The starting design was a 69-residue minibinder that rested its first and third helices against strands and loops of a bacterial GIY-YIG nuclease family protein.

Target sequence: MNIIFDEHEFSLPTRIAEWEPPKKPGLYVILKADLSSSPIPLKPIYFGQTRNFAERGFLKSHENYKYWVKEAGSEDSIFIAIYIMLGSIEEERKTMEDDLIAKYRPVCN

Starting binder: SREIEQTMTVILILNFIFDGLPKVSPASKRERAEIKRAFDRAAAAGDLRRLQELKQEIAALVKRAKAAQ

Computed backbone of the complex, before any changes:
């Protein structure tokens, strides 16, 4: 199962509490349930990038984590999907992140 | 296939929404059970069109649950 943003195939959406971060670089999208969204009832609320999804302090220690919780309603209501970018440099990841933010205008960015 | 993956994702998310609904009135509890049964049938059949229709009924439940807070 996967979700597509701007023709990019992100991973299966998973609740953050059940997500196992890989030791890989890429983009991530934070999502909340949205019954008005079709065909998948999720909407993006934040896009980010990292050199390592397994980095200490990622997600729950993220400076925006409390805003994601507030927007989704609870810690258990937050979903994540990722797009792995092996061999990427920070500039490449930030460029793609900026494009996604501009296109989807997520509320928590 | 992509259509099958979308259907499974929709099922997973709607199931999560159902499990996260706050407690509801006795009258709404009966309606919730009826919608849940319809959802379970549509999920077992892989019927994406029916799942999309049920989204509207689930949205009404969520809206009423929020109003009761």
């Amino acid at each position: 199962m996967n979700i597509i943003f701007d023709e990019h195939e992100f991973s299966l959406p998973t609740r953050i509490a059940e997500w196992e971060p890989p030791k890989k670089p890429g983009l991530y999208v934070i999502l909340k349930a949205d019954l008005s969204s079709s065909p998948i009832p999720l909407k993006p609320i934040y896009f980010g990038q990292t050199r390592n999804f397994a980095e200490r302090g990622f997600l729950k220690s993220h400076e925006n984590y409390k805003y994601w919780v507030k927007e989704a309603g609870s810690e258990d209501s937050i979903f994540i999907a990722i797009y792995i970018m092996l061999g990427s440099i920070e500039e490449e990841r930030k460029t793609m992140e900026d494009d996604l933010i501009a296109k989807y205008r997520p509320v928590c960015n | 296939s992509r259509e099958i993956e979308q259907t499974m994702t929709v099922i997973l998310i709607l199931n999560f929404i159902f499990d996260g609904l706050p407690k509801v009135s006795p009258a709404s509890k009966r309606e919730r059970a009826e919608i849940k049964r319809a959802f379970d049938r549509a999920a077992a059949a892989g019927d994406l069109r029916r799942l999309q229709e049920l989204k509207q009924e689930i949205a009404a439940l969520v809206k009423r649950a929020k109003a009761a807070q």

Helix 1 laid Thr9, Val10, Ile13, Phe16 and Ile17 on a largely nonpolar surface, while helix 3 met the target's loop around Leu35 to Pro39. Residues belong to the binder unless marked as the target's. Every binding outcome here was computed from predicted structures, and nothing was measured. Each mutant was built on and compared with the best design so far, called the reference.

Glu5Tyr+Lys55Phe decreased predicted affinity. Glu5 had rested on target Met1, and Lys55, in helix 3, had hydrogen-bonded to target Ser38 and the backbone of target Ser37. Phenylalanine cannot make those bonds, a plausible cost, but the mutant could not be placed reliably and neither substitution was isolated.

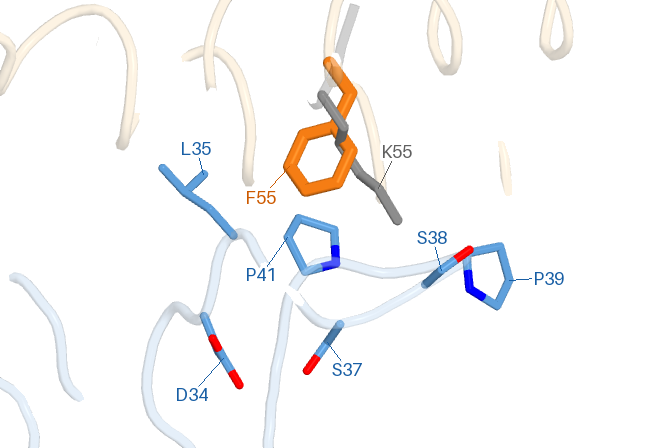
Lys55Phe beside target Ser37, Ser38 and Pro39, with the old side chain gray, the new one orange and target residues blue. The close-ups each come from a single predicted structure, whose polar contacts are dashed; only those that persist from model to model count as bonds in the text.

Glu5Tyr+Ile13Leu also lowered predicted affinity. Ile13 had sat among target Pro41, Leu42 and Phe79. Leucine branches differently and might fit less well, but no dependable binding arrangement emerged, and the tyrosine shared with the previous mutant could equally have been responsible.

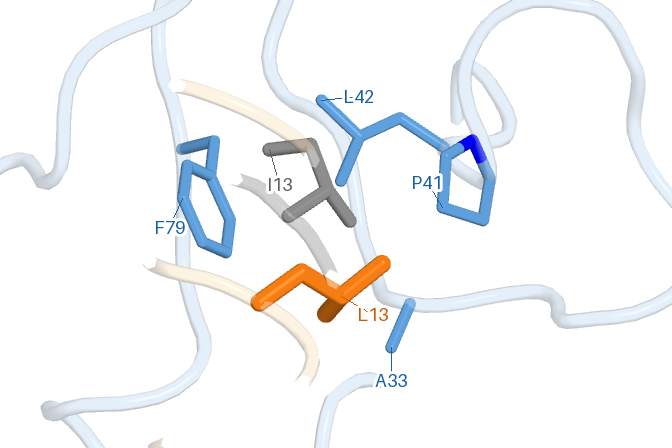
Ile13Leu among target Ala33, Pro41, Leu42 and Phe79.

With Arg2Glu+Glu5Pro, predicted affinity was essentially unchanged, and the starting design remained the reference. Arg2's salt bridge to target Glu9 gave way to glancing contact with target Met1 and Asn2, while position 5 moved from target Met1 to target Leu12. Either the salt bridge mattered little or the new packing offset its loss.

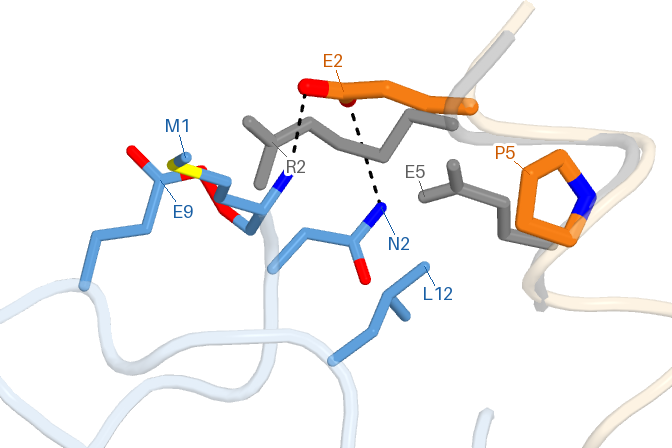
Arg2Glu+Glu5Pro near target Met1, Asn2, Glu9 and Leu12, with the old binder overlaid on the new pose.

Ile17Met reduced predicted affinity. Ile17 had lain against target Ala33 and Leu35, and the mutant's placement was uncertain. Since methionine is also nonpolar, this patch may prefer a compact, branched side chain to a long, flexible one.

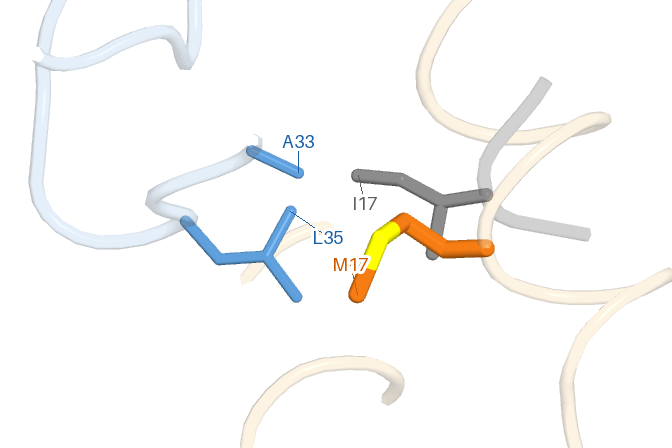
Ile17Met beside target Ala33 and Leu35.

Phe16Gln+Val62Ile increased predicted affinity greatly and became the reference. Phe16 had leaned on target Arg15, Asp76, Ser77 and Phe79. Gln16 still lay against target Arg15 and Phe79, but added hydrogen bonds to the backbone of target Pro13 and Arg15, and its own backbone bonded to that arginine. In helix 3, position 62 only grazed target Leu35 before and after. Pairing an amide with the target's strand was the likelier source of the gain, though the substitutions were not separated.

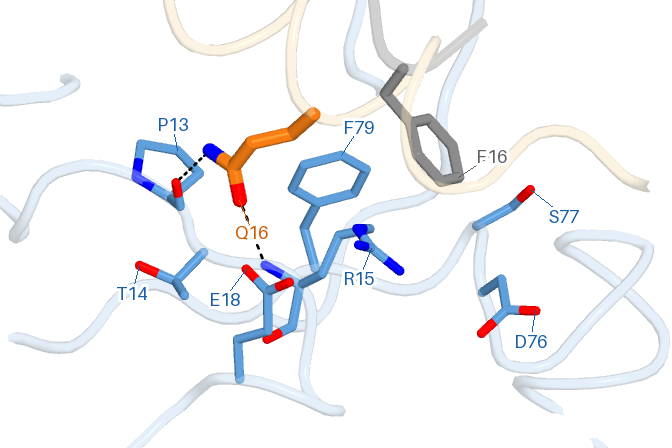
Phe16Gln with target Pro13, Thr14, Arg15 and Phe79.

With Asp19His+Ala59Arg, predicted affinity fell sharply. Position 19 still skimmed target Arg15, and position 59 still touched target Leu35, so the contacts did not explain the fall. Removing a negative charge near arginine, or setting a bulky charged group against leucine, might have contributed.

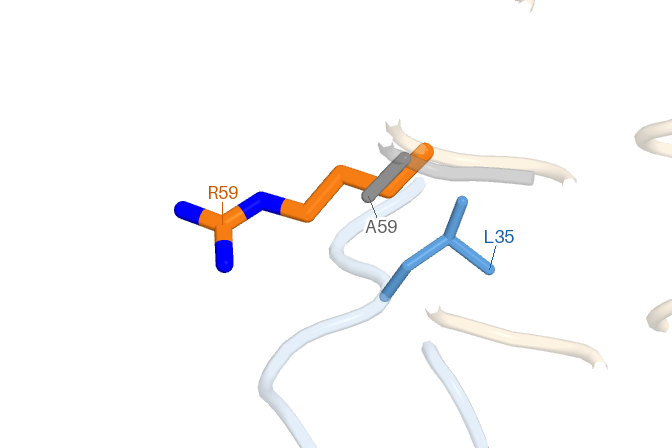
Ala59Arg next to target Leu35.

Leu14Met+Gln52His brought a decrease in predicted affinity. Met14 kept leucine's contact with target Pro41 and also reached target Leu35. His52, however, lost glutamine's hydrogen bonds to target Ser38 and the backbone of target Pro39, and Lys55 and Ile58 lost loop contacts too. A looser helix 3 may have outweighed the added packing.

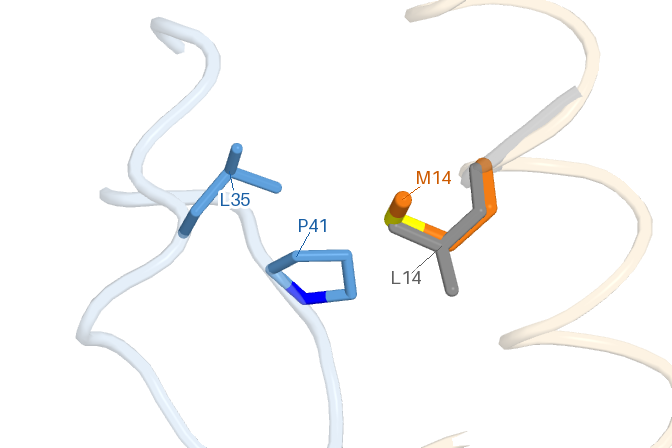
Leu14Met with target Leu35 and Pro41.

Gln16Asn decreased predicted affinity greatly. Asn16 still touched target Arg15 and Phe79, but the hydrogen bonds to the strand disappeared, and Val10 lost contact with target Pro39 and Ile40. Asparagine carries the same amide on a side chain one carbon shorter, suggesting that reach mattered as well as polarity.

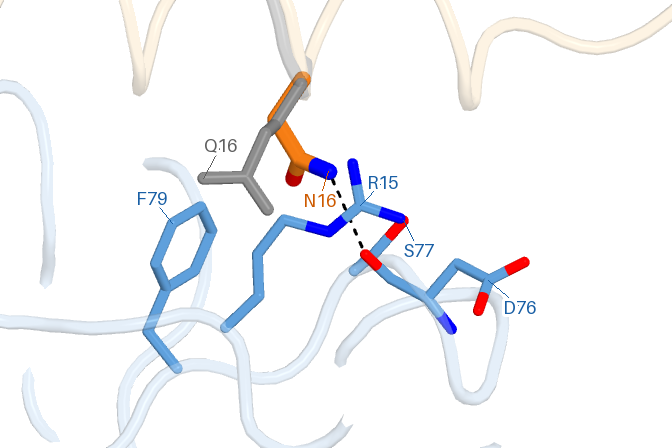
Gln16Asn near target Arg15, Asp76, Ser77 and Phe79, with the old binder overlaid on the new pose.

Val10Arg produced a large increase in predicted affinity and was carried forward. Valine had offered nonpolar contact to target Pro39 and Ile40. Arginine lay against target Pro41 and hydrogen-bonded to the backbone of target Leu35, Ser37 and Pro39. Loops often leave carbonyl oxygens exposed, and arginine's guanidinium group can engage them together, which probably explained the gain. Gln16 also picked up a hydrogen bond to target Thr14.

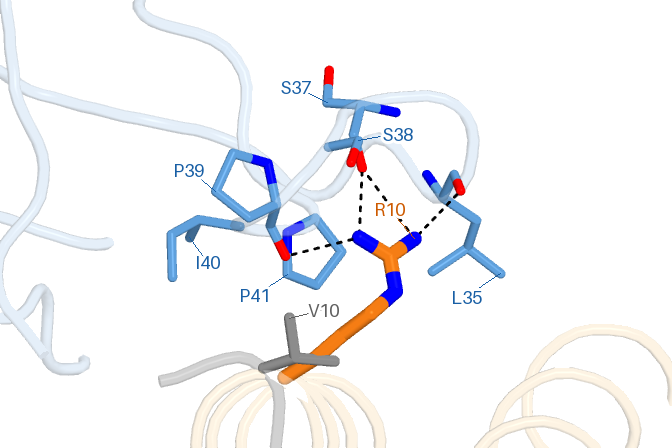
Val10Arg at the target loop containing Leu35, Ser37, Pro39 and Pro41.

Ile13Arg+Gln16Trp caused a steep decrease in predicted affinity. Ile13 had nestled against target Ile40, Pro41 and Leu42, and Gln16 had bonded to target Thr14 and the backbone of target Arg15. The mutant's position was unresolved, but a charge in that nonpolar patch and a bulky ring in place of the amide were both plausible costs.

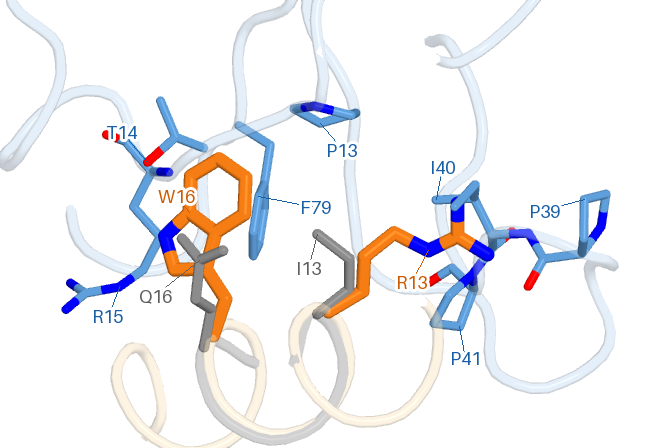
Ile13Arg+Gln16Trp near target Thr14, Arg15, Ile40, Pro41 and Phe79, with the mutant overlaid on the earlier pose.

Glu5Phe left predicted affinity about level and was not kept. By now Glu5 only brushed target Met1, and phenylalanine found no lasting partner, although Leu14 gained contact with target Leu35. Position 5 appeared to lie at the edge of the interface.

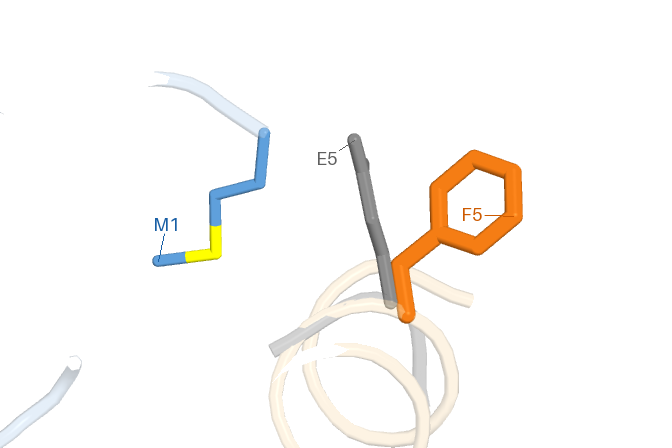
Glu5Phe near target Met1.

After Gln6Leu+Arg10Asp, predicted affinity was far lower. Gln6 had rested on target Met1, and Arg10 had held the loop backbone. The new contacts could not be trusted, but aspartate is short and cannot donate hydrogen bonds to carbonyls, making it the likelier cause.

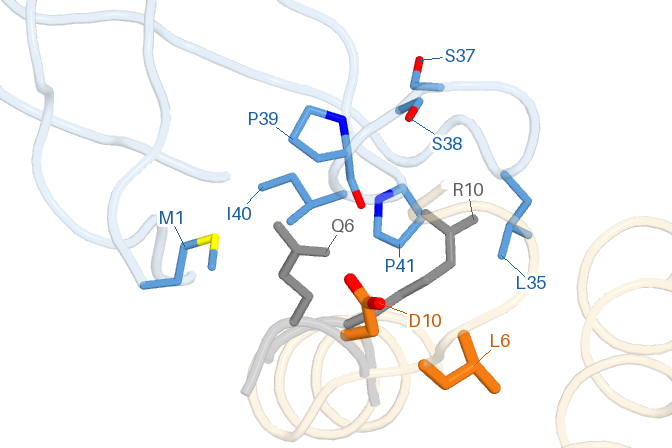
Gln6Leu+Arg10Asp with target Met1, Leu35, Ser37 and Pro39.

Leu14Phe+Gln16Ile decreased predicted affinity substantially, and the mutant had no clear placement. Isoleucine could not replace glutamine's hydrogen bonds to the strand, and phenylalanine may have crowded the spot where Leu14 met target Pro41. Their separate effects remained unknown.

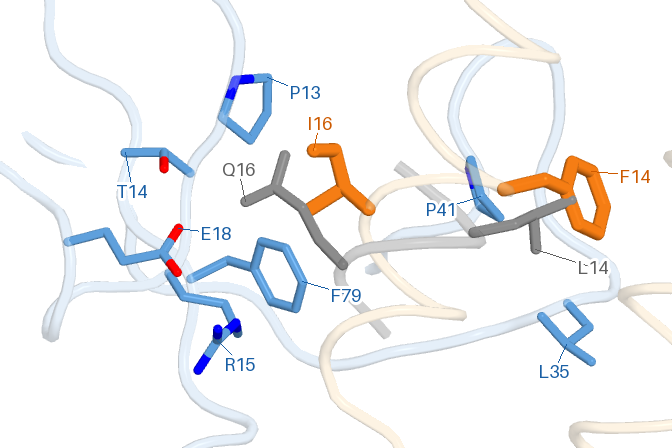
Leu14Phe+Gln16Ile near target Thr14, Arg15, Leu35 and Pro41, with the mutant overlaid on the earlier pose.

Asn15Leu+Glu57Gln increased predicted affinity and became the reference. Neither position, in helices 1 and 3 respectively, consistently touched the target before or after. Elsewhere, Gln6 reached target Pro39 and Leu14 reached target Leu35, while Ile13 left target Ile40 and Ile62 left target Leu35. The effect was presumably indirect, perhaps because leucine favors a helix more than asparagine does.

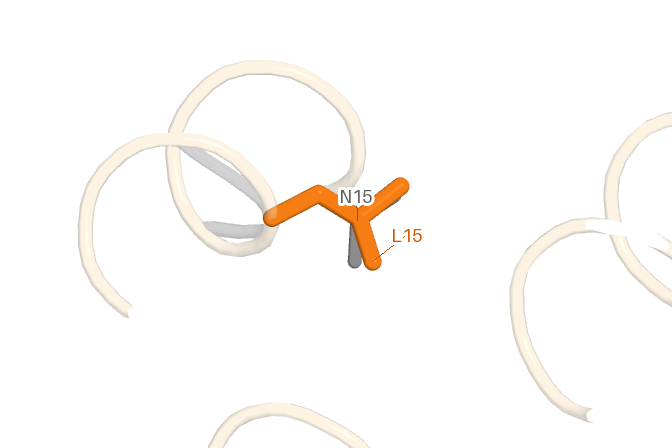
Asn15Leu, with no target residue near enough to be drawn.

Leu14Pro lowered predicted affinity greatly. Proline kept the contact with target Pro41 but lost target Leu35, and Arg10 lost its bonds to the backbone of target Leu35 and Ser37. Lacking a backbone NH, proline probably distorted helix 1 and displaced the arginine a turn away.

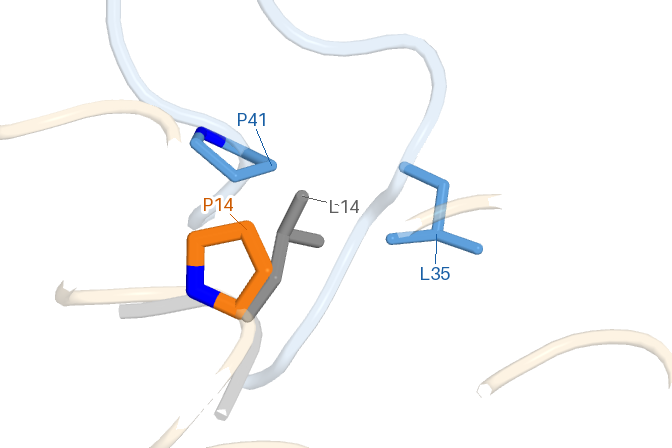
Leu14Pro beside target Leu35 and Pro41.

Leu14His+Ile17Glu gave a large decrease in predicted affinity. Leu14 had covered target Leu35 and Pro41, and Ile17 had sat among target Ala33, Pro41, Leu42 and Phe79. No reliable arrangement was found, but burying polar or charged groups on this nonpolar surface would be expected to be costly.

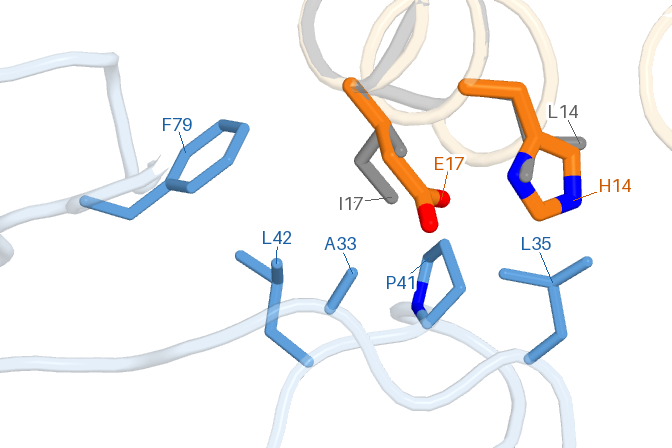
Leu14His+Ile17Glu among target Ala33, Leu35, Pro41, Leu42 and Phe79, with the mutant overlaid on the earlier pose.

The best design overall carried Val10Arg+Asn15Leu+Phe16Gln+Glu57Gln+Val62Ile. Its predicted affinity was far above that of the start, and its interface was modelled with confidence.

Final binder: SREIEQTMTRILILLQIFDGLPKVSPASKRERAEIKRAFDRAAAAGDLRRLQELKQQIAALIKRAKAAQ

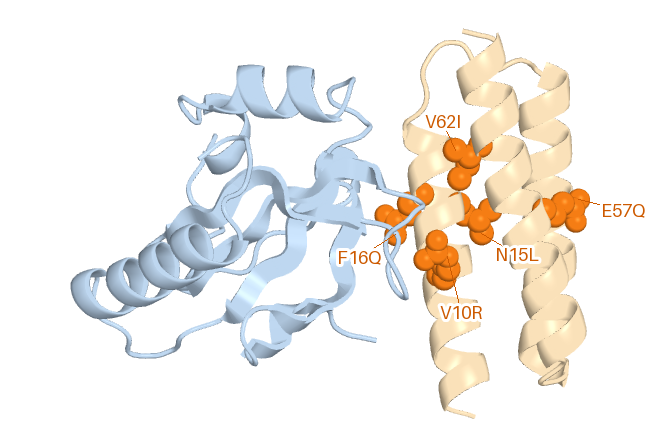
The final complex, with the target pale blue, the binder pale orange and the side chains that differ from the start as orange spheres.

The predictions favor an interface carried by helix 1, with a nonpolar center between two polar anchors. Position 10 suits a long hydrogen-bond donor, arginine, facing the backbone of the target's Leu35 to Pro39 loop. Position 16 suits glutamine, whose amide reaches the strand at target Thr14 and Arg15. Branched nonpolar side chains, Ile13, Leu14 and Ile17, cover target Ala33, Leu35, Pro41, Leu42 and Phe79. The predictions disfavor a shorter amide at 16, methionine at 17 and proline at 14. Paired substitutions also argue, less directly, against charges in the nonpolar center, aspartate at 10, hydrophobic residues at 16 and removing helix 3's hydrogen bonds to the loop.